# Substitutions in a nanobody designed against a CGGC domain-containing protein

The target was a CGGC domain-containing protein: MIFTNSLKYGDVVSKLDKEKDTITIVGCNGCVRASGAGGPEKMKELALKLRSDGCNVVDGYMLPVTCVESYIYKAKLSPNVNTVIALTCSAGFFNIKKNFSHVKVVESVEDIGLLVADANTGIIKVVMPYEKHKDKLGEEYIMGSDGKDKVVEKQIPMELEV

The starting binder was this nanobody, numbered sequentially along its chain: QVQLVESGGGLVQPGGSLRLSCAASGFTFEDYYMAWFRQAPGKEREGVSWLNDDGDTKTYVDSVKDRFTISRHNANNTVYLQMNMLKPEDTAIYYCAALGVDFGGGRFRFIEYWGQGTQVTVSS

Computed backbone of the complex, before any changes:
């Protein structure tokens, strides 16, 4: 499973033109949702924040997965859309760029590396970080926290052992 | 039938305060982000502030930061804008907006509801 984090909002907005861009958000409901960097709530939050800041976001698509190219065709962009924000890992971003080559495609998520998950604890562990993120090897996070709830201490509360 | 009804506008001297209220009906208020916009004479409508559905995330345009406070009370279906240290530049029609999403058939679409606006005039 790919571990992902949201890019900074300012970095995403810096790639947008508030006057010229007509924007669709295309999201993945797979690994990015498990990481907390994507999924329906992140898409809603990003869309509403962009609109409140004056960006012309007109709709969005939540696809089951975006690394499977056949699902990309379910996103039927309105004719006036010239920009897609990819709420996906890099594989989804690649498929979006390939299949919507006539529009600008903007990343909103960063790939960190491969994770393993423990469903009983809800903890994810970075086991194969990409070269850029090699310092994250062995780091543990709460699932769905978007890198915000890092497990930094091994001390367990006296009354809790799972 | 959706309604957003603003109140609390009026005439105030520079440095004064006003509290705007927006009463919502006809939709599930707690599922919507709420926002205030304003439109000064001869200007385009601009966003002033918004907050998420729980009210724990708030954003302000730089020109009103530290002077205006947005809040919501979900039990009463009401959103507020407390405006302090008012300046003549704050003179505008203030609009309440509800911003939400409708999900159908794997498609995520936006819903916008708008109030009729309330006049705020800051004048000596």
């Amino acid at each position: 499973m790919i571990f992902t984090n949201s890019l900074k909002y300012g970095d995403v907005v810096s790639k947008l033109d508030k006057e010229k861009d007509t924007i669709t958000i295309v999201g993945c409901n797979g690994c990015v949702r498990a990481s907390g960097a994507g999924g329906p709530e992140k898409m809603k939050e990003l869309a509403l924040k962009l609109r409140s800041d004056g960006c012309n976001v007109v709709d969005g698509y939540m696809l089951p997965v975006t690394c499977v190219e056949s699902y990309i065709y379910k996103a039927k962009l309105s004719p006036n859309v010239n920009t897609v924000i990819a709420l996906t890992c890099s594989a989804g971003f690649f498929n979006i760029k390939k299949n919507f080559s006539h529009v600008k495609v903007v990343e909103s998520v960063e790939d960190i590396g491969l994770l393993v998950a423990d469903a009983n604890t809800g903890i994810i562990k970075v086991v194969m970080p990409y070269e850029k993120h090699k310092d994250k090897l062995g780091e543990e996070y709460i699932m769905g926290s978007d890198g915000k709830d890092k497990v930094v201490e091994k001390q367990i509360p006296m009354e809790l052992e799972v | 039938q959706v309604q957003l009804v603003e109140s609390g506008g009026g005439l105030v001297q520079p440095g004064g305060s006003l509290r705007l209220s927006c009463a919502a009906s006809g939709f599930t208020f707690e599922d919507y982000y709420m926002a205030w916009f304003r439109q000064a004479p001869g200007k385009e409508r601009e966003g002033v502030s918004w907050l998420n559905d729980d009210g724990d995330t708030k954003t302000y345009v730089d020109s009103v930061k530290d002077r205006f406070t947005i809040s919501r009370h979900n039990a009463n279906n009401t959103v507020y804008l407390q405006m302090n240290m008012l300046k003549p530049e704050d003179t505008a029609i203030y609009y309440c907006a509800a911003l939400g999403v409708d999900f159908g058939g794997g498609r995520f679409r936006f819903i916008e509801y708008w109030g009729q606006g309330t006049q705020v005039t800051v004048s000596s």

All structures and binding effects were predicted from computer-generated interfaces, and none was measured.

## Design 1: E112K

Once E112K was introduced, binding was expected to fall far below that of the starting binder, which remained the running best. E112, in CDR3, had formed a salt bridge with R51 on a target helix. Lysine reversed the charge, and the variant could not be placed reliably on the target. A likely reason was that attraction to R51 had become repulsion.

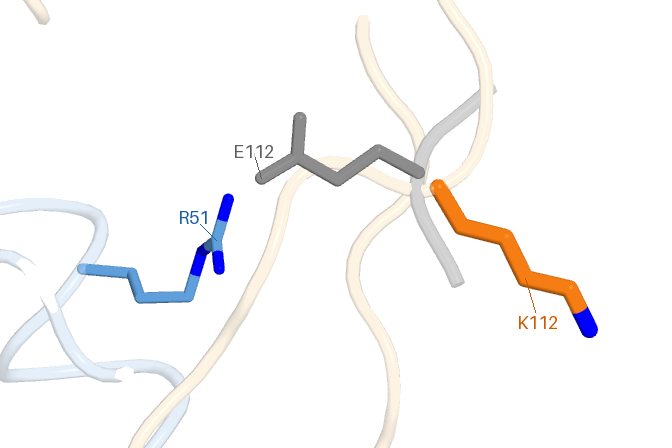
E112K laid onto the earlier pose near target R51, with the old side chain gray, the new one orange and target residues blue. These views use one predicted model apiece and draw its polar contacts as dashes; the text goes by what most predictions agree on, which may be fewer bonds.

## Design 2: R107L

Let's talk about R107L. It was predicted to hurt binding badly and was dropped. R107, in CDR3, had rested against Y61 on a target strand, whereas the leucine variant had no dependable pose. Arginine can lay its long chain and flat, charged tip along an aromatic ring, which a short, branched leucine may have been unable to imitate.

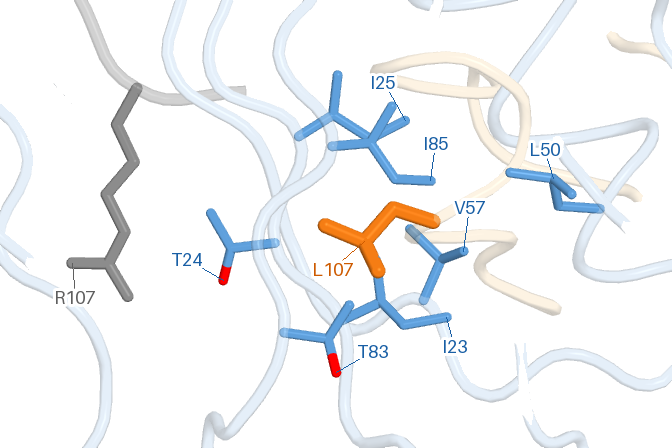
R107L laid onto the earlier pose, with target residues including I23, I25, L50 and V57.

## Design 3: K58A

For the binder carrying K58A, predicted association with the target was favored over the running best, and the substitution was carried forward. Neither lysine nor alanine at this CDR2 position touched the target consistently.

The differences lay elsewhere. Binder L99 gained contact with target R51, and binder V101 with target L48. Meanwhile, binder Y33 lost its packing against target K44 and E45, and binder W50 lost its hydrogen bond to target S52. The binder may have settled a little differently, but these contacts did not clearly explain the gain.

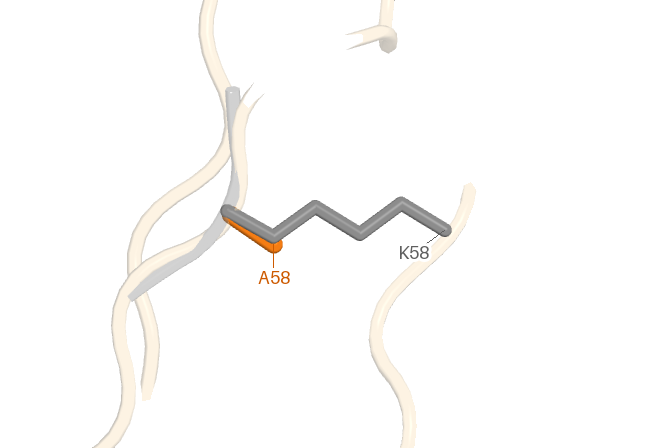
K58A with the old binder laid onto the new pose and no target residue close enough to be drawn.

## Design 4: L99E

With L99E in place, binding was expected to drop sharply relative to the running best, so leucine stayed. This CDR3 residue had packed against L48 and R51 on the target helix. Although glutamate might in principle pair with R51, no convincing complex emerged. Placing a charge beside the nonpolar L48 may have been too costly.

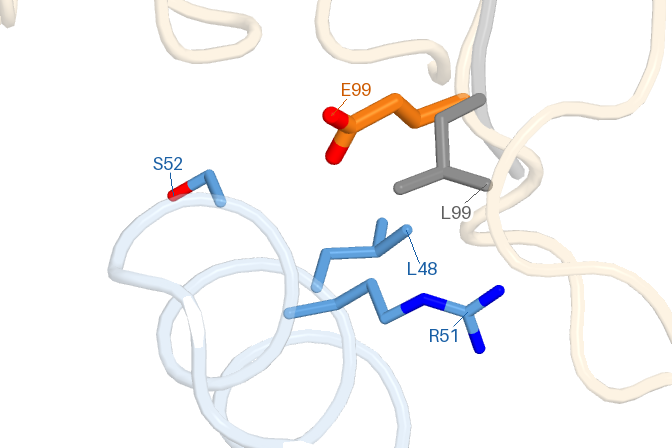
L99E laid onto the earlier pose, with target L48, R51 and S52.

## Design 5: Y33W

Now consider Y33W. It was predicted to help binding, and it joined K58A in the running best. Tyrosine at this CDR1 position had packed against target L48, and tryptophan kept that contact while also reaching K49. Its larger ring system probably covered more of the helix, where leucine and the hydrocarbon stem of lysine offer nonpolar surface. The gain came even though binder L99 lost its packing on L48 and R51, and binder V101 its packing on L48.

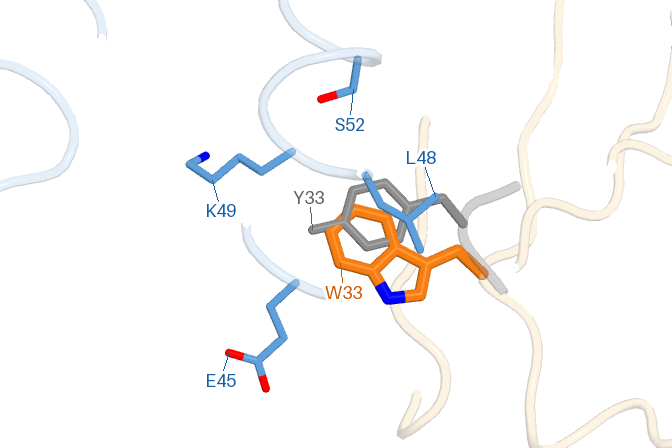
Y33W with target E45, L48, K49 and S52.

## Design 6: R107G+F108M

For the binder carrying R107G+F108M, predicted association was strongly disfavored relative to the running best, and neither substitution was kept. R107 by now formed a salt bridge with target D59 besides touching Y61. Its CDR3 neighbor F108 packed against target M43, A47, D59 and G60, and made a backbone-to-backbone hydrogen bond with G60.

The variant had no reliable pose. Glycine removed a charged side chain and methionine replaced a rigid ring with a flexible chain, so either or both could have been responsible.

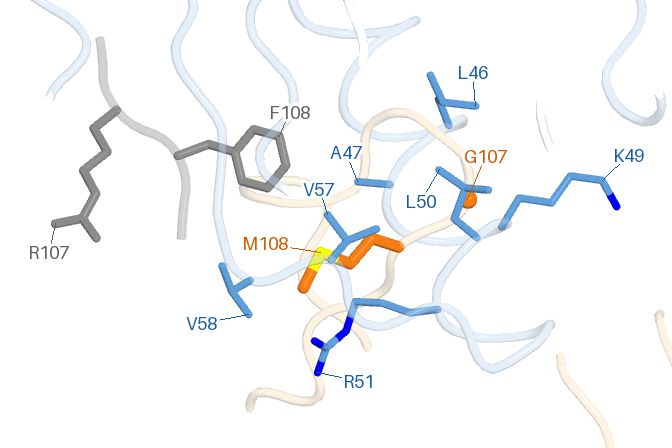
R107G+F108M laid onto the earlier pose, with target residues including A47, R51, V57 and V58.

## Design 7: L99E

When L99E was tried in the binder containing W33, binding was expected to decrease greatly relative to the running best, and it was discarded again. This time a pose was obtained, in which glutamate only grazed target L48, just as leucine had. Lost contacts therefore did not explain the result. The charge may have been poorly accommodated at the base of CDR3, or it may have disturbed the loop's shape.

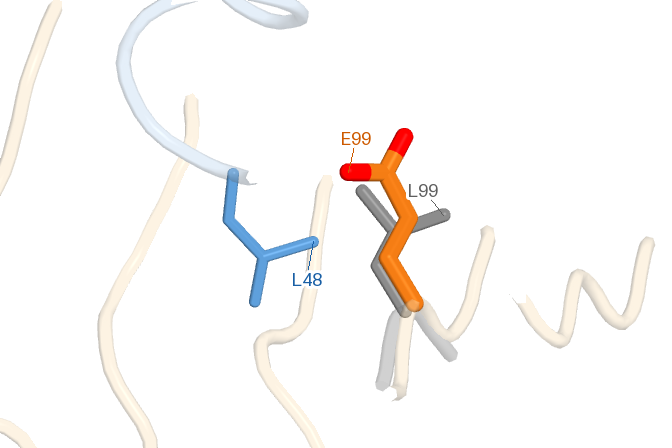
L99E with target L48.

## Design 8: V101P+F108R

Let's turn to V101P+F108R. The pair was predicted to hurt binding severely and was rejected. In CDR3, V101 had packed against target K44, while F108 had lain between the target's helix and strand. The variant could not be positioned with confidence. Proline restricts the backbone and arginine brought charge to a largely nonpolar site, but their effects could not be separated.

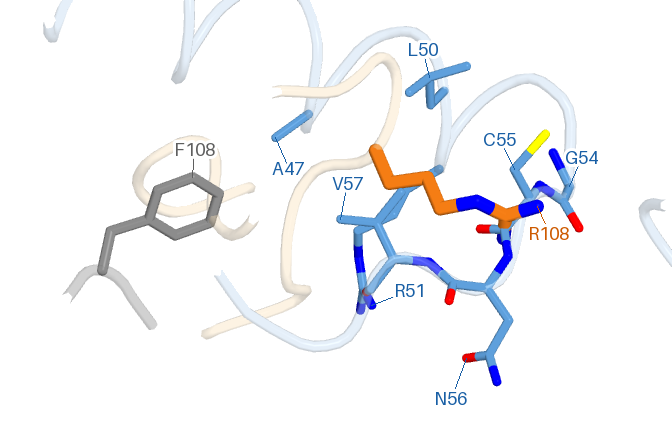
F108R from V101P+F108R laid onto the earlier pose, with target residues including A47, L50, R51 and V57.

## Design 9: F108N

For the binder carrying F108N, computed association was far less favorable than for the running best, so phenylalanine was retained. No trustworthy pose remained, and here the loss could be assigned to position 108 alone. Small, polar asparagine presumably could not replace the ring's packing against target M43, A47, D59 and G60. Its backbone could still hydrogen bond in principle, suggesting that the side chain helped hold the loop against G60.

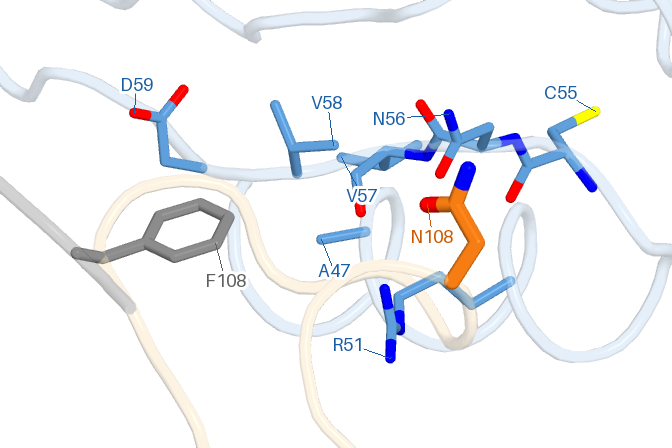
F108N laid onto the earlier pose, with target residues including A47, R51, V58 and D59.

## Design 10: W50D+R107F

Once W50D+R107F was introduced, binding was expected to decrease steeply relative to the running best, and the pair was set aside. W50, in CDR2, had packed against target S52, and R107 had engaged target D59 and Y61. The variant's placement was uncertain. Aspartate lacked tryptophan's broad surface, and phenylalanine could not form the salt bridge with D59, though neither was isolated as the cause.

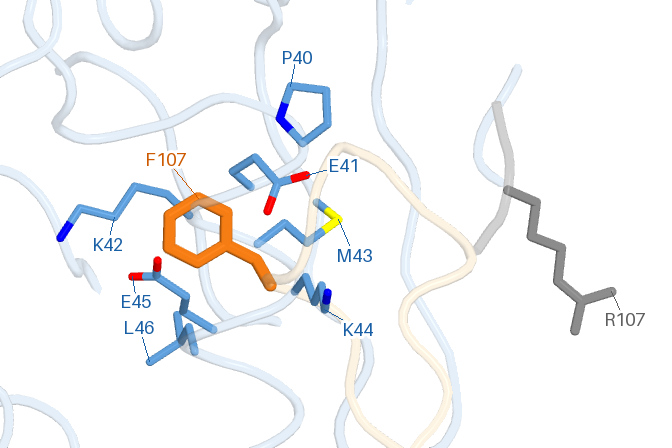
R107F from W50D+R107F laid onto the earlier pose, with target residues including P40, E41, M43 and K44.

## Design 11: T28P+F103W

Let's talk about T28P+F103W. The pair was predicted to help binding, and both substitutions entered the running best. Position 28, in CDR1, had no lasting target contact as either threonine or proline. In CDR3, W103 packed against the same target residues as F103 had, namely P40, M43 and M62. Binder R107 also gained packing against target D59.

Tryptophan may have covered the nonpolar proline and methionine patch more fully, and P28 may have stiffened CDR1. Neither was tried alone, so the credit stayed with the pair.

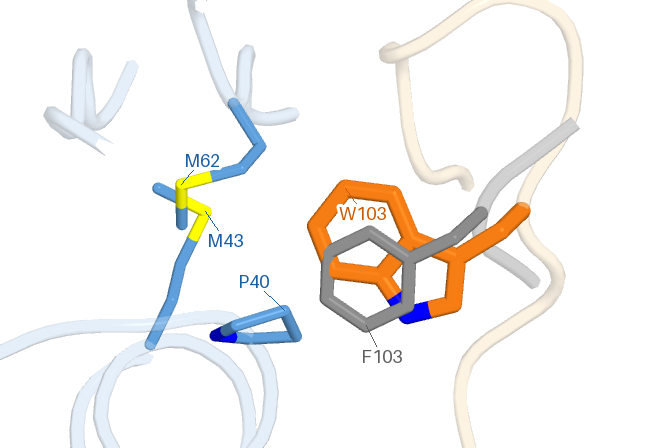
F103W from T28P+F103W, with target P40, M43 and M62.

## Design 12: D54K+L99E

For the binder carrying D54K+L99E, predicted association was heavily disfavored, and the running best stood. D54, in CDR2, had made no persistent target contact, and L99 had only brushed target L48. No credible pose was found for the variant. Since L99E alone had already been damaging, the result revealed little about the charge reversal at 54.

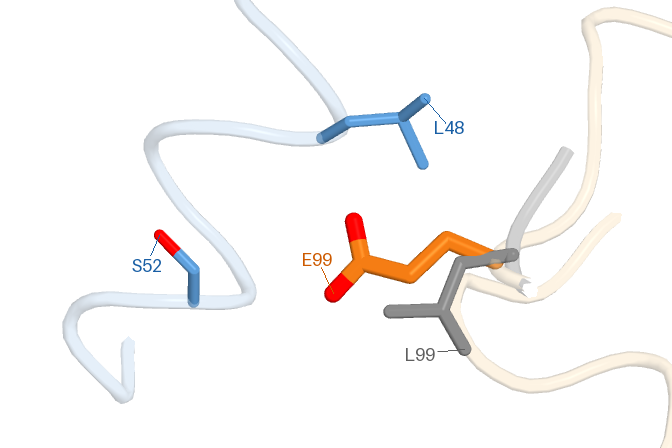
L99E from D54K+L99E laid onto the earlier pose, with target L48 and S52.

## Design 13: F108Y

With F108Y in place, binding was expected to fall well below that of the running best, and the substitution was not kept. Tyrosine added only a hydroxyl group, yet the model no longer settled on a reliable pose. The site around target M43, A47 and G60 may have lacked room or a hydrogen-bonding partner for that group. Together with the other replacements at 108, this suggested a need for both the shape and the nonpolar character of phenylalanine.

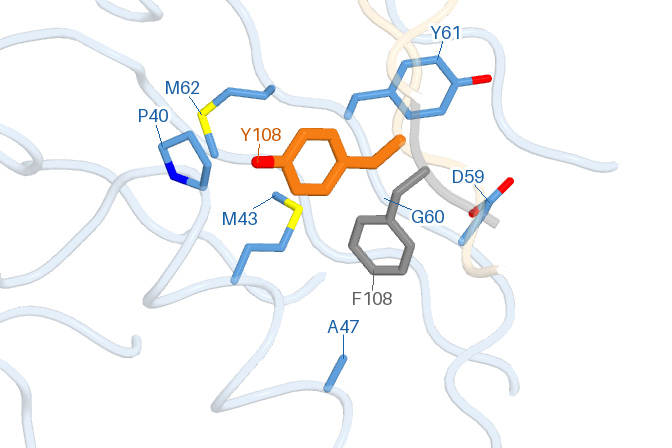
F108Y laid onto the earlier pose, with target residues including M43, A47, D59, G60 and M62.

## Design 14: T57D+L99E

Next, consider T57D+L99E. It was predicted to hurt binding greatly and was discarded. T57, in CDR2, had no regular contact with the target, while L99 had lightly touched target L48. The variant gave no dependable complex. Glutamate at 99 could have accounted for the loss by itself, leaving the effect of T57D unknown.

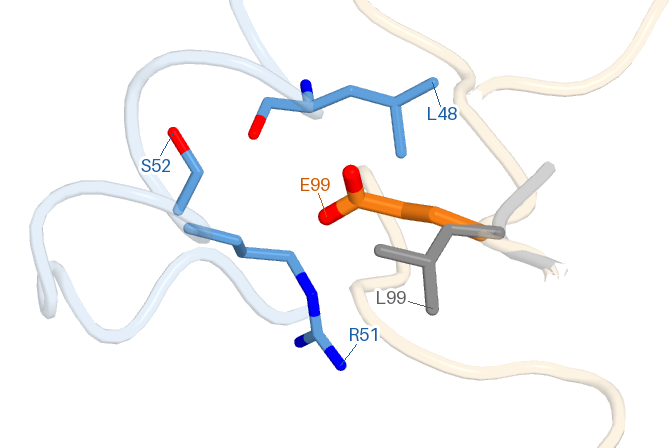
L99E from T57D+L99E laid onto the earlier pose, with target L48, R51 and S52.

## Design 15: G106L+R107L

For the binder carrying G106L+R107L, computed association was much less favorable, and the running best was unchanged. G106, in CDR3, had made a backbone-to-backbone hydrogen bond with target M62. R107 had packed against target D59 and Y61 and formed a salt bridge with D59. The variant could not be placed reliably. Leucine at 106 may have hindered a backbone shape open to glycine, but R107L alone had been harmful in the starting binder and might have sufficed.

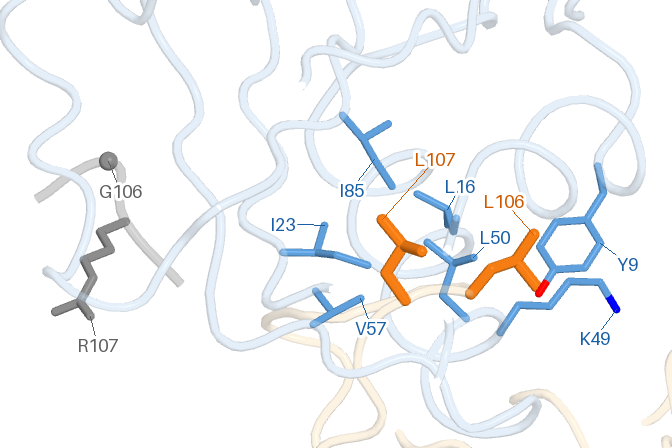
G106L+R107L laid onto the earlier pose, with target residues including K49, L50 and V57.

## The overall best design

The overall best was design 11, carrying T28P+Y33W+K58A+F103W. It was predicted to bind far better than the starting nanobody, and its modelled interface was well defined.

Its sequence was: QVQLVESGGGLVQPGGSLRLSCAASGFPFEDYWMAWFRQAPGKEREGVSWLNDDGDTATYVDSVKDRFTISRHNANNTVYLQMNMLKPEDTAIYYCAALGVDWGGGRFRFIEYWGQGTQVTVSS

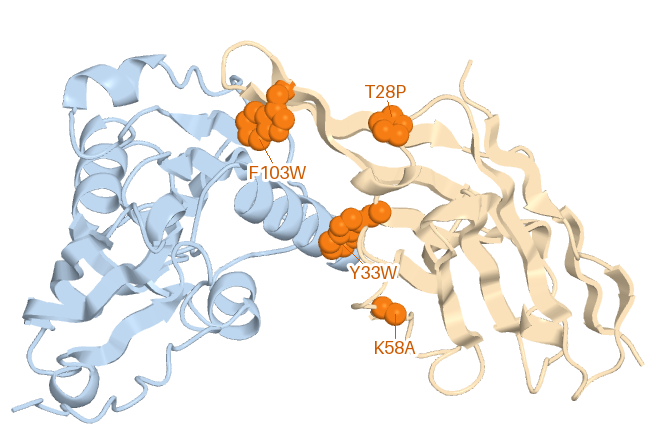
The whole final complex, with the target pale blue, the binder pale orange and side chains that differ from the start shown as orange spheres.

## What this target wants from a binder

The predictions favored a binder that covered the target helix from P40 to S52 and ran CDR3 along the strand from D59 to M62. Binder G106 and F108 held that strand through backbone hydrogen bonds. Position 108 called for phenylalanine, with even tyrosine disfavored. Tryptophan suited position 33, against target E45, L48 and K49, and was favored at 103 when introduced with P28. Binder F110, never varied, covered target A47, L48, R51, V57 and V58, while binder W50 and V101 packed against target S52 and K44, respectively.

Complementary charges accompanied this packing. The predictions favored retaining the acidic E112 opposite target R51 and the long, basic R107 beside target D59 and Y61. Binder D53 paired with target K44 despite lying near the like-charged E41, and the backbone of binder D31 hydrogen bonded to K44, although neither position was tested.

Away from direct contact, alanine was favored over lysine at binder position 58. The changes to avoid, by these predictions, were a positive charge at 112, loss of arginine at 107, replacement of F108, and glutamate at 99, even where the original leucine hardly reached the target.